# Editing a nanobody against a C2H2-type domain-containing protein

The starting design is a 118-residue nanobody (VHH) that meets its target, a C2H2-type domain-containing protein, with all three CDR loops and part of its framework. Every structure and binding effect described here is computed rather than measured.

Target sequence: MLTIDCKDVLSIKNELLVYVADKVAAIPTLKQHQFTLSTFDDDDIIDADLVISAIKEYLDSIDEGKNFAVISNDRKINITSISGRVIERESVEQSEMFTCTHCGFVTRYQVELNVHMRIHYL

Starting design: EVQLVESGGGLVQPGGSLRLSCTASGMISFIFSMGWYRQAPGNQRELAATIFFSGKTKYADSVKGRFTISRDKNTVYLQMNSLKPEDTAVYYCHLISLSGDDGFEDYWGQGTQVTVSS

A model of the two together, with the target as the first chain:
């Protein structure tokens, strides 16, 4: 089990959770300002370095990679703002469809589109 | 309220095939994954197969090559071929979804019995 503390990146917690859990094929569980990754099989161990790499990939994809440090200690990963940088949260969500400009994929959910778009760059 | 409706279980001879389906209904925001767990008598519930929103799949080693998971919108299917007596279990649909600002929630079906016997 591996825990990711998103206290300094709360506005993208859901996007990080979806991207990272999918990348490492893990089961996410949410808590207030953190999420926990668990394995589907008790014999498997989640590679913390793979999770850190996935978090950094996502942060780089939104031009925030240089603003946050990603550090692991004792099965906990902290995402810490280096200079007090805060990623702004969108305040209003309309009942609209979101469309991928690369392939025409359509969804009602911003988080699904955001993670879908990252798949195109990999 | 999210509900999972399972179907397709039953009695089949060894070497036979069954196709399970599970349809999710209700207020579902974002489906992260849908899949199947199974529990044989006296055993713990174990993963059989899951499919992620990205299309990535994960299978238990004991079913690889015999089971195929697929998804169409809110319905997940498990095609079970070359069934063996050890595949006898109750199969539970499992859904992981995003539910508003509270994050991911998981849901379970009531289970469908699969029995592989001569």
């Amino acid at each position: 089990m591996l825990t990711i503390d998103c206290k300094d990146v709360l506005s993208i917690k859901n996007e990080l959770l979806v991207y990272v859990a999918d990348k490492v094929a893990a089961i996410p569980t949410l808590k207030q300002h953190q999420f926990t990754l668990s394995t589907f099989d008790d014999d498997d161990i989640i590679d913390a370095d793979l999770v850190i790499s996935a978090i950094k990939e996502y942060l780089d994809s939104i031009d925030e990679g240089k603003n946050f440090a990603v550090i692991s200690n004792d099965r906990k990963i902290n995402i810490t703002s280096i200079s007090g940088r805060v990623i702004e949260r969108e305040s209003v969500e309309q009942s609209e469809m979101f469309t991928c400009t690369h392939c025409g994929f359509v969804t009602r959910y911003q988080v699904e589109l955001n993670v879908h778009m990252r798949i195109h760059y990999l | 309220e999210v509900q999972l409706v399972e179907s397709g279980g039953g009695l089949v001879q060894p070497g036979g095939s069954l196709r399970l389906s599970c349809t999710a209904s209700g207020m579902i925001s974002f489906i992260f994954s849908m899949g199947w767990y199974r529990q044989a008598p006296g055993n713990q519930r174990e993963l059989a197969a899951t499919i992620f929103f990205s299309g990535k799949t994960k299978y238990a080693d004991s079913v690889k090559g015999r089971f195929t998971i697929s998804r169409d919108k809110n319905t997940v299917y498990l095609q079970m071929n070359s069934l063996k007596p050890e595949d006898t279990a109750v199969y539970y649909c499992h859904l992981i979804s995003l539910s508003g600002d509270d994050g991911f929630e998981d849901y379970w079906g009531q289970g469908t019995q699969v029995t592989v016997s001569s």

Numbering is sequential along each chain, not by an antibody scheme. Binder residues F30, F32, F53 and F104 gather around V18 on a target helix, while binder L47, T50, F52 and K58 surround F40 in a target loop. Binder S54 hydrogen-bonds to target D22, and binder K58 forms a salt bridge with target D44.

Each design is made from, and compared with, the parent sequence, meaning the best so far. Edits carry forward only when a design becomes the new parent.

## 1. I28L and F32Y

Does the binder attach better after the CDR1 edits I28L and F32Y?

Result: No, predicted binding is about as before, so the parent sequence stays. Binder I28 only grazes target Y109, whereas L28 hydrogen-bonds to it through its own backbone. Binder F32 rests against target V18, A21, D22 and P28. Tyrosine loses the V18 contact but adds hydrogen bonds to the target backbone at A21, D22 and A26. These new bonds bring no evident net gain.

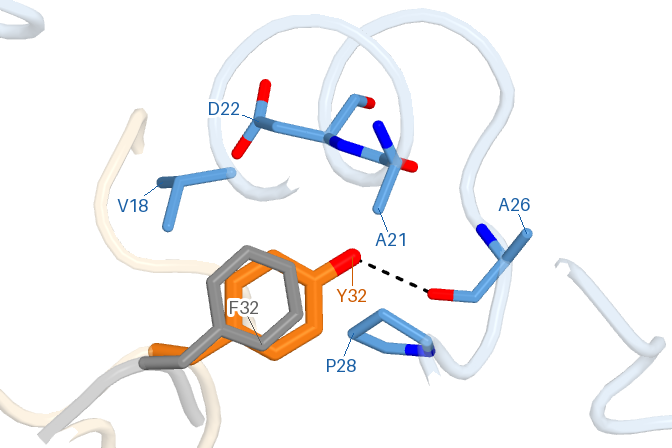
F32Y beside target V18, A21, D22, A26 and P28, with the old side chain gray, the new one orange and target residues blue. Each close-up shows one of several predicted models, with close polar atoms joined by dashes; a bond that most other predictions lack is treated as absent in the text.

## 2. F32L and G103R

Suppose F32L and G103R are introduced. What happens to binding?

Result: It is predicted to weaken greatly. In the parent sequence, F32 lies against the target helix and P28, while G103 in CDR3 skims target N14 and L30. The variant cannot be placed reliably. Losing the ring may leave a gap, or arginine may crowd a spot that suits glycine.

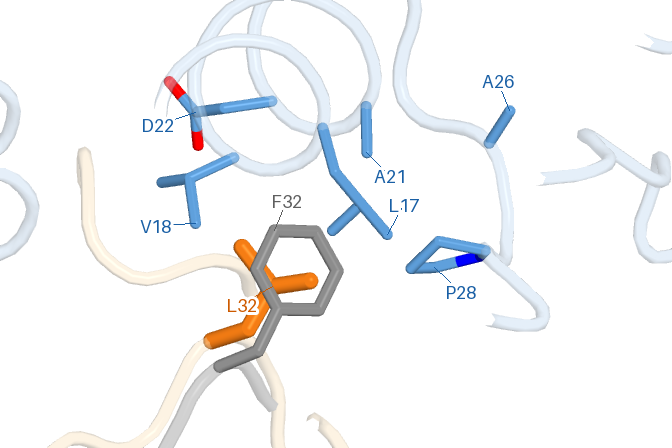
F32L with target V18, A21, D22 and P28.

## 3. F53I and L98V

Should F53I with L98V be a priority when choosing binders to make?

Result: No, predicted binding falls. Binder F53 in CDR2 covers target V18, D22, V115 and I119, and binder L98 in CDR3 meets target N14 and V111. The new contacts are uncertain, but both replacements are smaller and may fill these spaces less well.

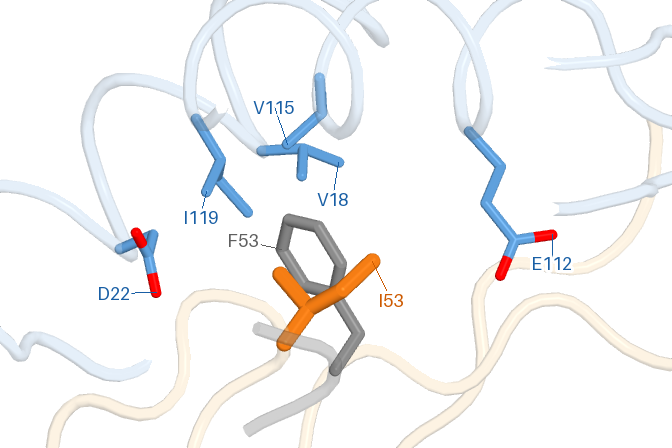
F53I with target V18, D22, V115 and I119.

## 4. I28F and F32I

Does the design with I28F and F32I bind more tightly or more loosely than the parent sequence?

Result: Far more loosely, by prediction. The edits add a ring at binder position 28, which hardly reaches target Y109, and remove one nestled against target A21 and P28. No dependable pose emerges, though a peripheral ring plausibly cannot replace a central one.

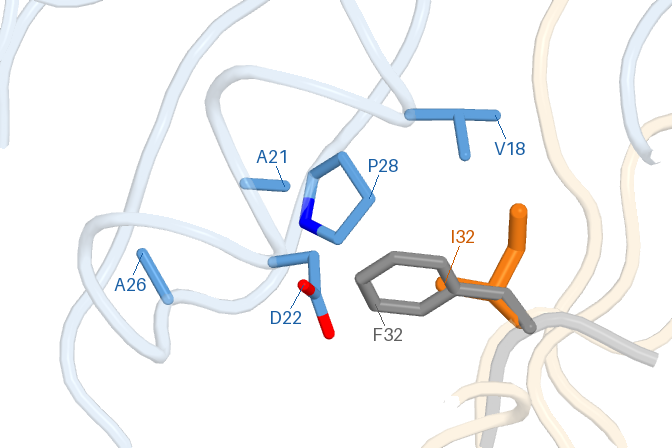
F32I laid onto the earlier design's pose, near target V18, A21, D22 and P28.

## 5. T50S and F53E

Are the CDR2 edits T50S and F53E favourable or unfavourable for binding?

Result: Strongly unfavourable in the prediction, with no trustworthy pose. Serine trims a methyl group from binder T50, which touches target F40. Glutamate puts a negative charge where binder F53 meets the target's hydrophobic V18, V115 and I119 and acidic D22. Either change could contribute.

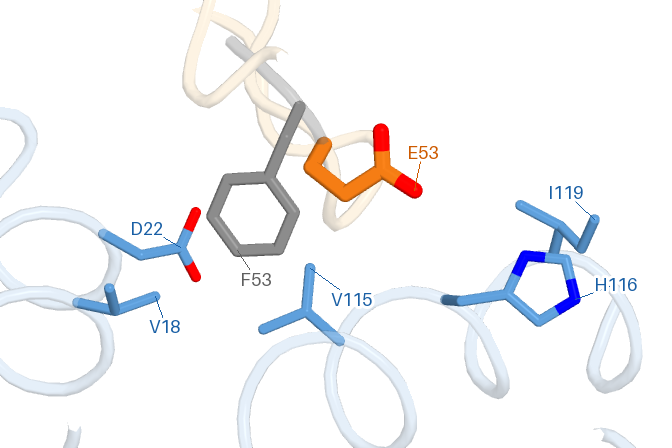
F53E with target V18, D22, V115 and I119.

## 6. F32Y and F52L

Does the binder attach better after F32Y and F52L?

Result: Yes, it is predicted to attach far better, and this design becomes the parent sequence. Binder Y32 again adds hydrogen bonds to the target backbone at A21, D22 and A26. In CDR2, F52 touches target A25 and F40, whereas L52 touches target D22 and F40. Binder Y37 gains a hydrogen bond to the backbone of target F40, and binder I96 now meets target I27 and F40.

Since F32Y brings no gain alongside I28L, the smaller leucine at 52 may help the surfaces settle together, although neither edit is tested alone.

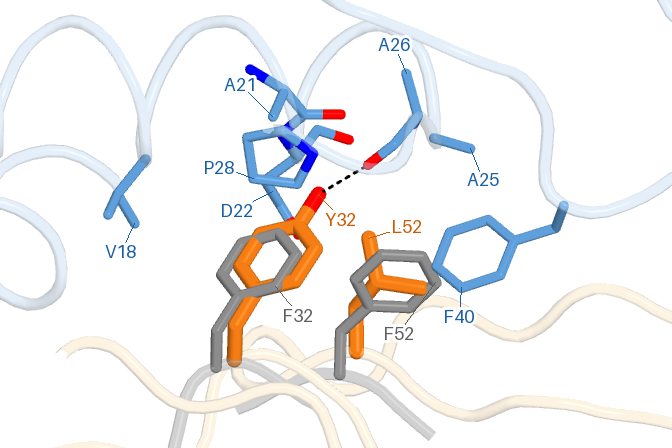
F32Y and F52L with target A21, D22, A25, A26, P28 and F40.

## 7. S29W and T50L

Suppose S29W and T50L are introduced. How does binding respond?

Result: It is expected to weaken sharply. Binder S29 in CDR1 sits against target Y109, but tryptophan leaves it and only brushes target E112. Binder L50 still touches target F40, yet binder Y37 loses its bond to that residue, and binder I96 loses target I27. The added bulk may push the surfaces apart.

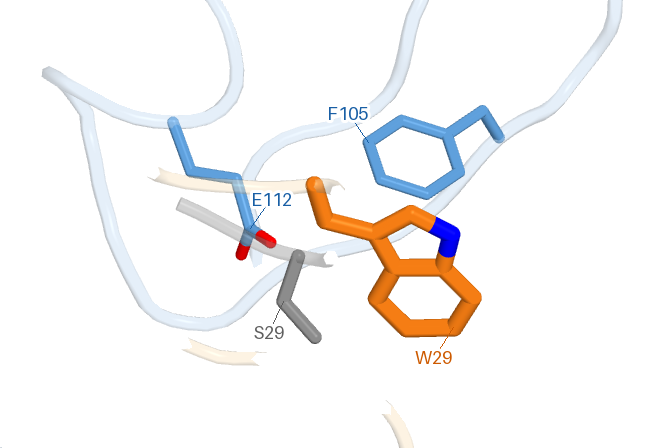
S29W near target F105 and E112, with the old binder laid onto the new pose.

## 8. S29L and I96M

Should S29L with I96M be prioritized?

Result: No, computed binding drops steeply. In the parent sequence, S29 contacts target Y109, and I96 in CDR3 contacts target I27 and F40. The variant's placement is unresolved. Leucine may be too large at 29, or flexible methionine may fit less snugly than branched isoleucine.

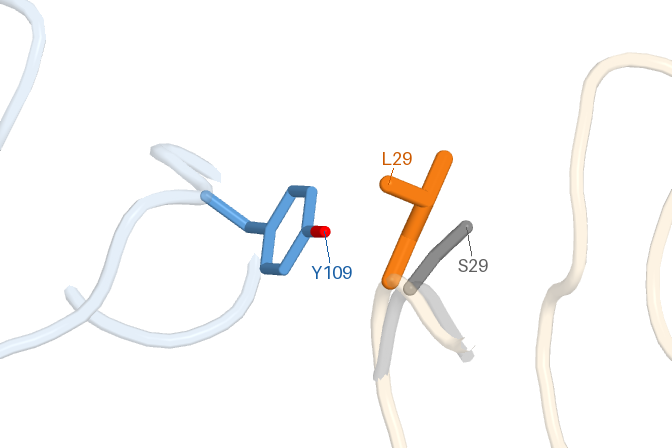
S29L laid onto the earlier design's pose, beside target Y109.

## 9. K56R and L98Y

With K56R and L98Y, is binding tighter or looser than in the parent sequence?

Result: Tighter, by prediction, and both edits carry forward. Binder Y98 keeps leucine's contact with target V111 and adds a hydrogen bond to target N14. In CDR2, K56 bonds to the backbone of target D22 and K23. Arginine keeps the D22 bond and lies against K23, despite their like charges. Binder K58 loses contact with target F40. The gains seem to outweigh these costs, though each edit's share is unknown.

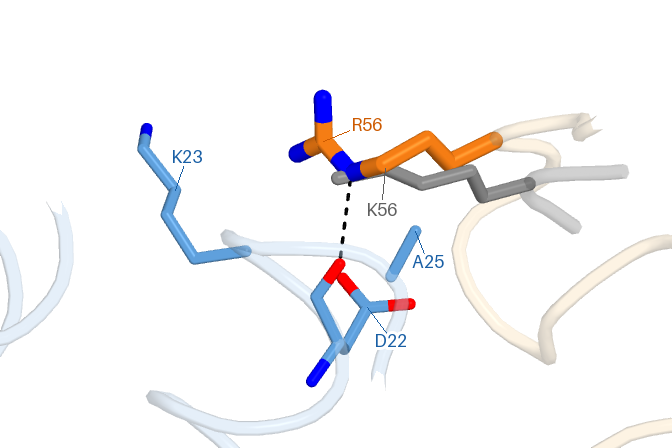
K56R with target D22, K23 and A25.

## 10. S54R and F104L

Is the pairing of S54R and F104L favourable or unfavourable?

Result: Very unfavourable for modelled binding. Binder S54 in CDR2 hydrogen-bonds to target D22, and binder F104 in CDR3 leans on target L17 and P28. With no reliable structure, the cause is tentative: arginine may not fit where serine does, and leucine may cover less than the ring.

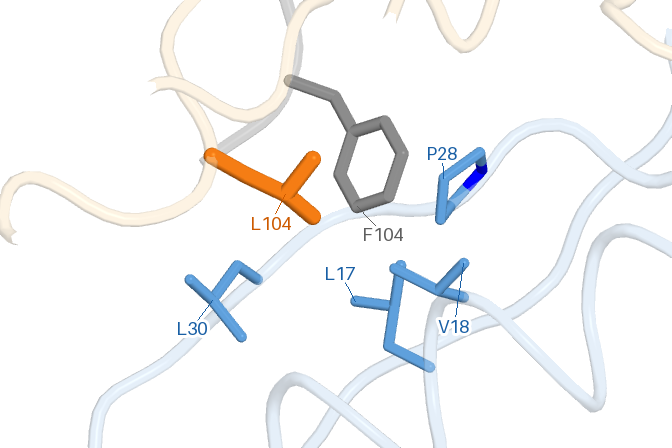
F104L with target L17, V18, P28 and L30.

## 11. Y32R and F104M

Does attachment improve after Y32R and F104M?

Result: No, predicted attachment is much poorer, and the pose is uncertain. Both edits remove binder rings that flank target P28. Flexible replacements probably struggle to reproduce that fit, or the bonds from binder Y32 to the target backbone.

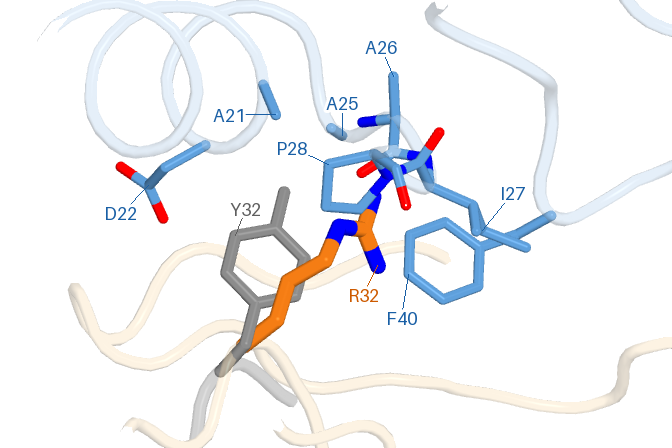
Y32R laid onto the earlier design's pose, near target A21, D22, A26 and P28.

## 12. S29T and R56K

Suppose S29T and R56K are introduced. What happens to binding?

Result: It is predicted to weaken. Binder S29 touches and hydrogen-bonds to target Y109 in the parent sequence, but threonine meets target F105 instead. Lysine at binder 56 retains the backbone bond to target D22, while losing both the packing and the close like charge at target K23. Binder F30 gains target V115, and binder Y98 and G100 gain target E112, apparently without making up the loss.

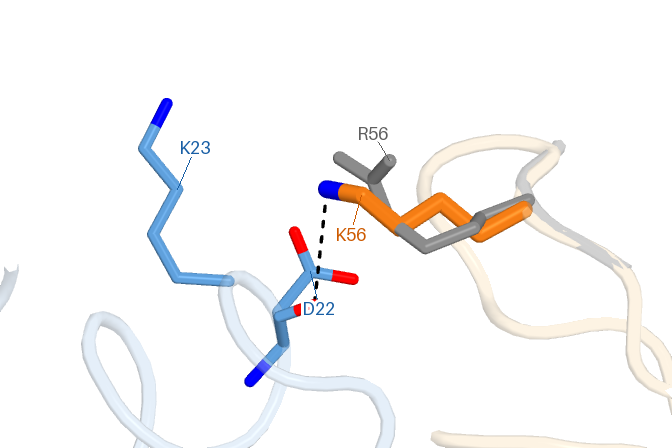
R56K beside target D22 and K23, with the old binder laid onto the new pose.

## 13. F53D and D101N

Does F53D with D101N deserve priority?

Result: No, expected binding falls. Binder position 53 trades contacts with target V18, D22 and V115 for a salt bridge to target R118. In CDR3, D101 has no steady partner, and asparagine only grazes target Y109. The pose shifts, so binder S29 loses its packing against target Y109, and binder F30 loses target V18 and E112. The salt bridge seems a poor exchange for so much packing.

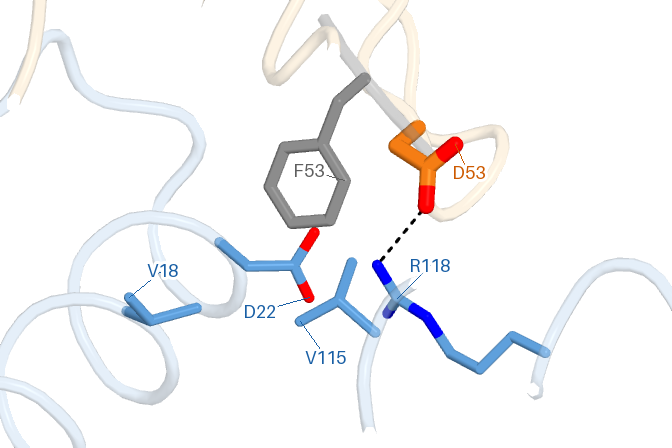
F53D with target V18, D22, V115 and R118.

## 14. S33A and S99L

Does the design with S33A and S99L bind more tightly or more loosely?

Result: More tightly in the prediction, making it the new parent sequence. Position 33 in CDR1 touches target F40 both before and after, and position 99 in CDR3 remains at the fringe of target Y109. Binder Y98 gains contact with target V18. Both edits replace a polar side chain with a nonpolar one, but their own contacts do not explain the improvement.

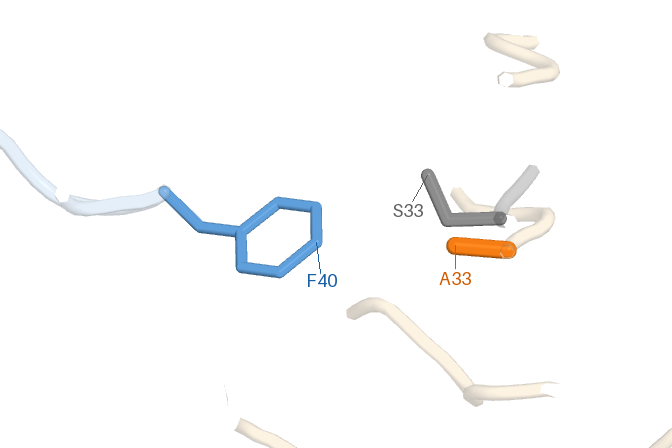
S33A beside target F40.

## 15. T50D and S54R

Are T50D and S54R favourable or unfavourable together?

Result: Highly unfavourable for predicted binding, with no clear pose. Aspartate brings charge to where binder T50 meets the ring of target F40. Arginine replaces binder S54, the small hydrogen-bond partner of target D22. Buried charge and crowding are both plausible causes.

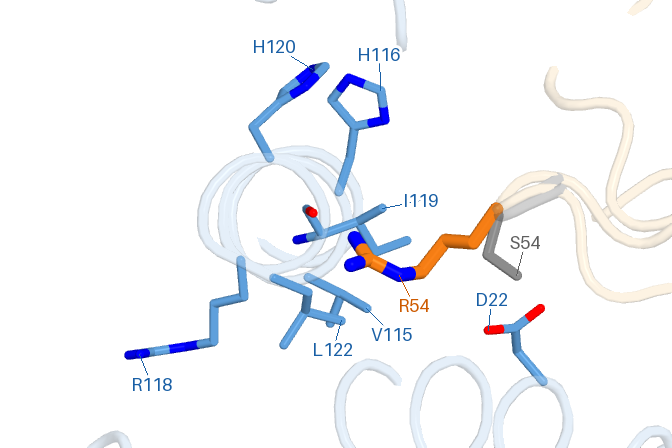
S54R laid onto the earlier design's pose, near target D22, V115, R118 and I119.

## 16. Y98V and F104Y

Does the binder attach better after Y98V and F104Y?

Result: No, it is predicted to attach far less well. Binder Y98 bonds to target N14 and touches target V18. In a shifted pose, valine instead takes over target L17 and P28 from binder position 104, whose new tyrosine moves to target I27. Binder D101 loses its bond to target N14, and binder L47 loses target D41. New contacts, including binder Y32 with target A26 and binder F53 with target E112, appear not to compensate.

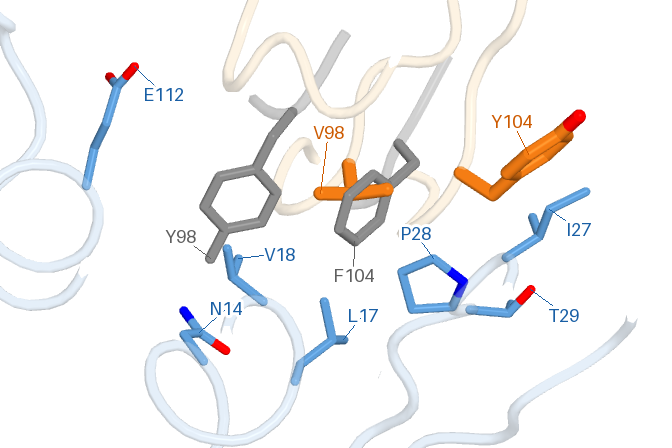
Y98V and F104Y with target N14, L17, V18, I27 and P28.

## What this target wants from a binder

Design 14 is the best overall, with far better predicted binding than the start and a confidently modelled interface. It carries F32Y, S33A, F52L, K56R, L98Y and S99L.

Final sequence: EVQLVESGGGLVQPGGSLRLSCTASGMISFIYAMGWYRQAPGNQRELAATILFSGRTKYADSVKGRFTISRDKNTVYLQMNSLKPEDTAVYYCHLISYLGDDGFEDYWGQGTQVTVSS

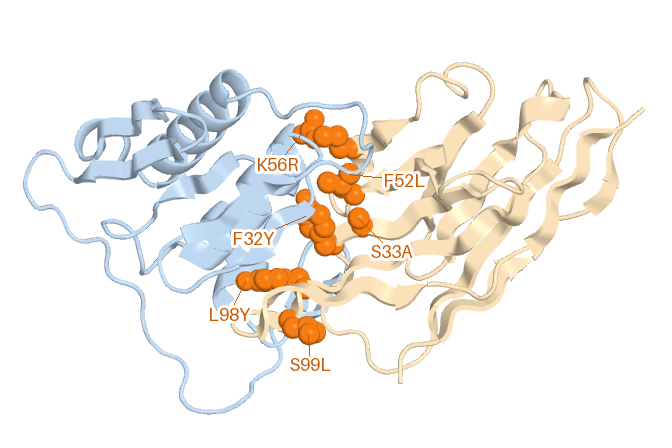
The final complex, with the target pale blue, the binder pale orange and side chains that differ from the start as orange spheres.

Because the edits come in pairs, preferences at single positions are inferences. Around target L17, V18 and P28, the predictions favor aromatic binder residues: phenylalanine at 53 and 104 for hydrophobic cover, and tyrosine at 32 and 98, where hydrogen bonds can reach the target backbone and target N14, respectively. Near target D22, they favor binder L52, a small hydrogen-bonding S54 and R56.

Around target F40, they favor compact, uncharged binder residues A33, T50 and I96, supported by framework Y37 and L47. The best design also keeps a small serine at 29, the salt bridge from binder K58 to target D44, and a hydrogen bond from binder D101 to target N14.

The predictions disfavor designs that remove the binder's rings at 32, 53, 98 or 104, put acidic residues at 50 or 53, or add bulk at 29, 50 or 54. A new hydrogen bond or salt bridge seems worthwhile only when the surrounding fit survives.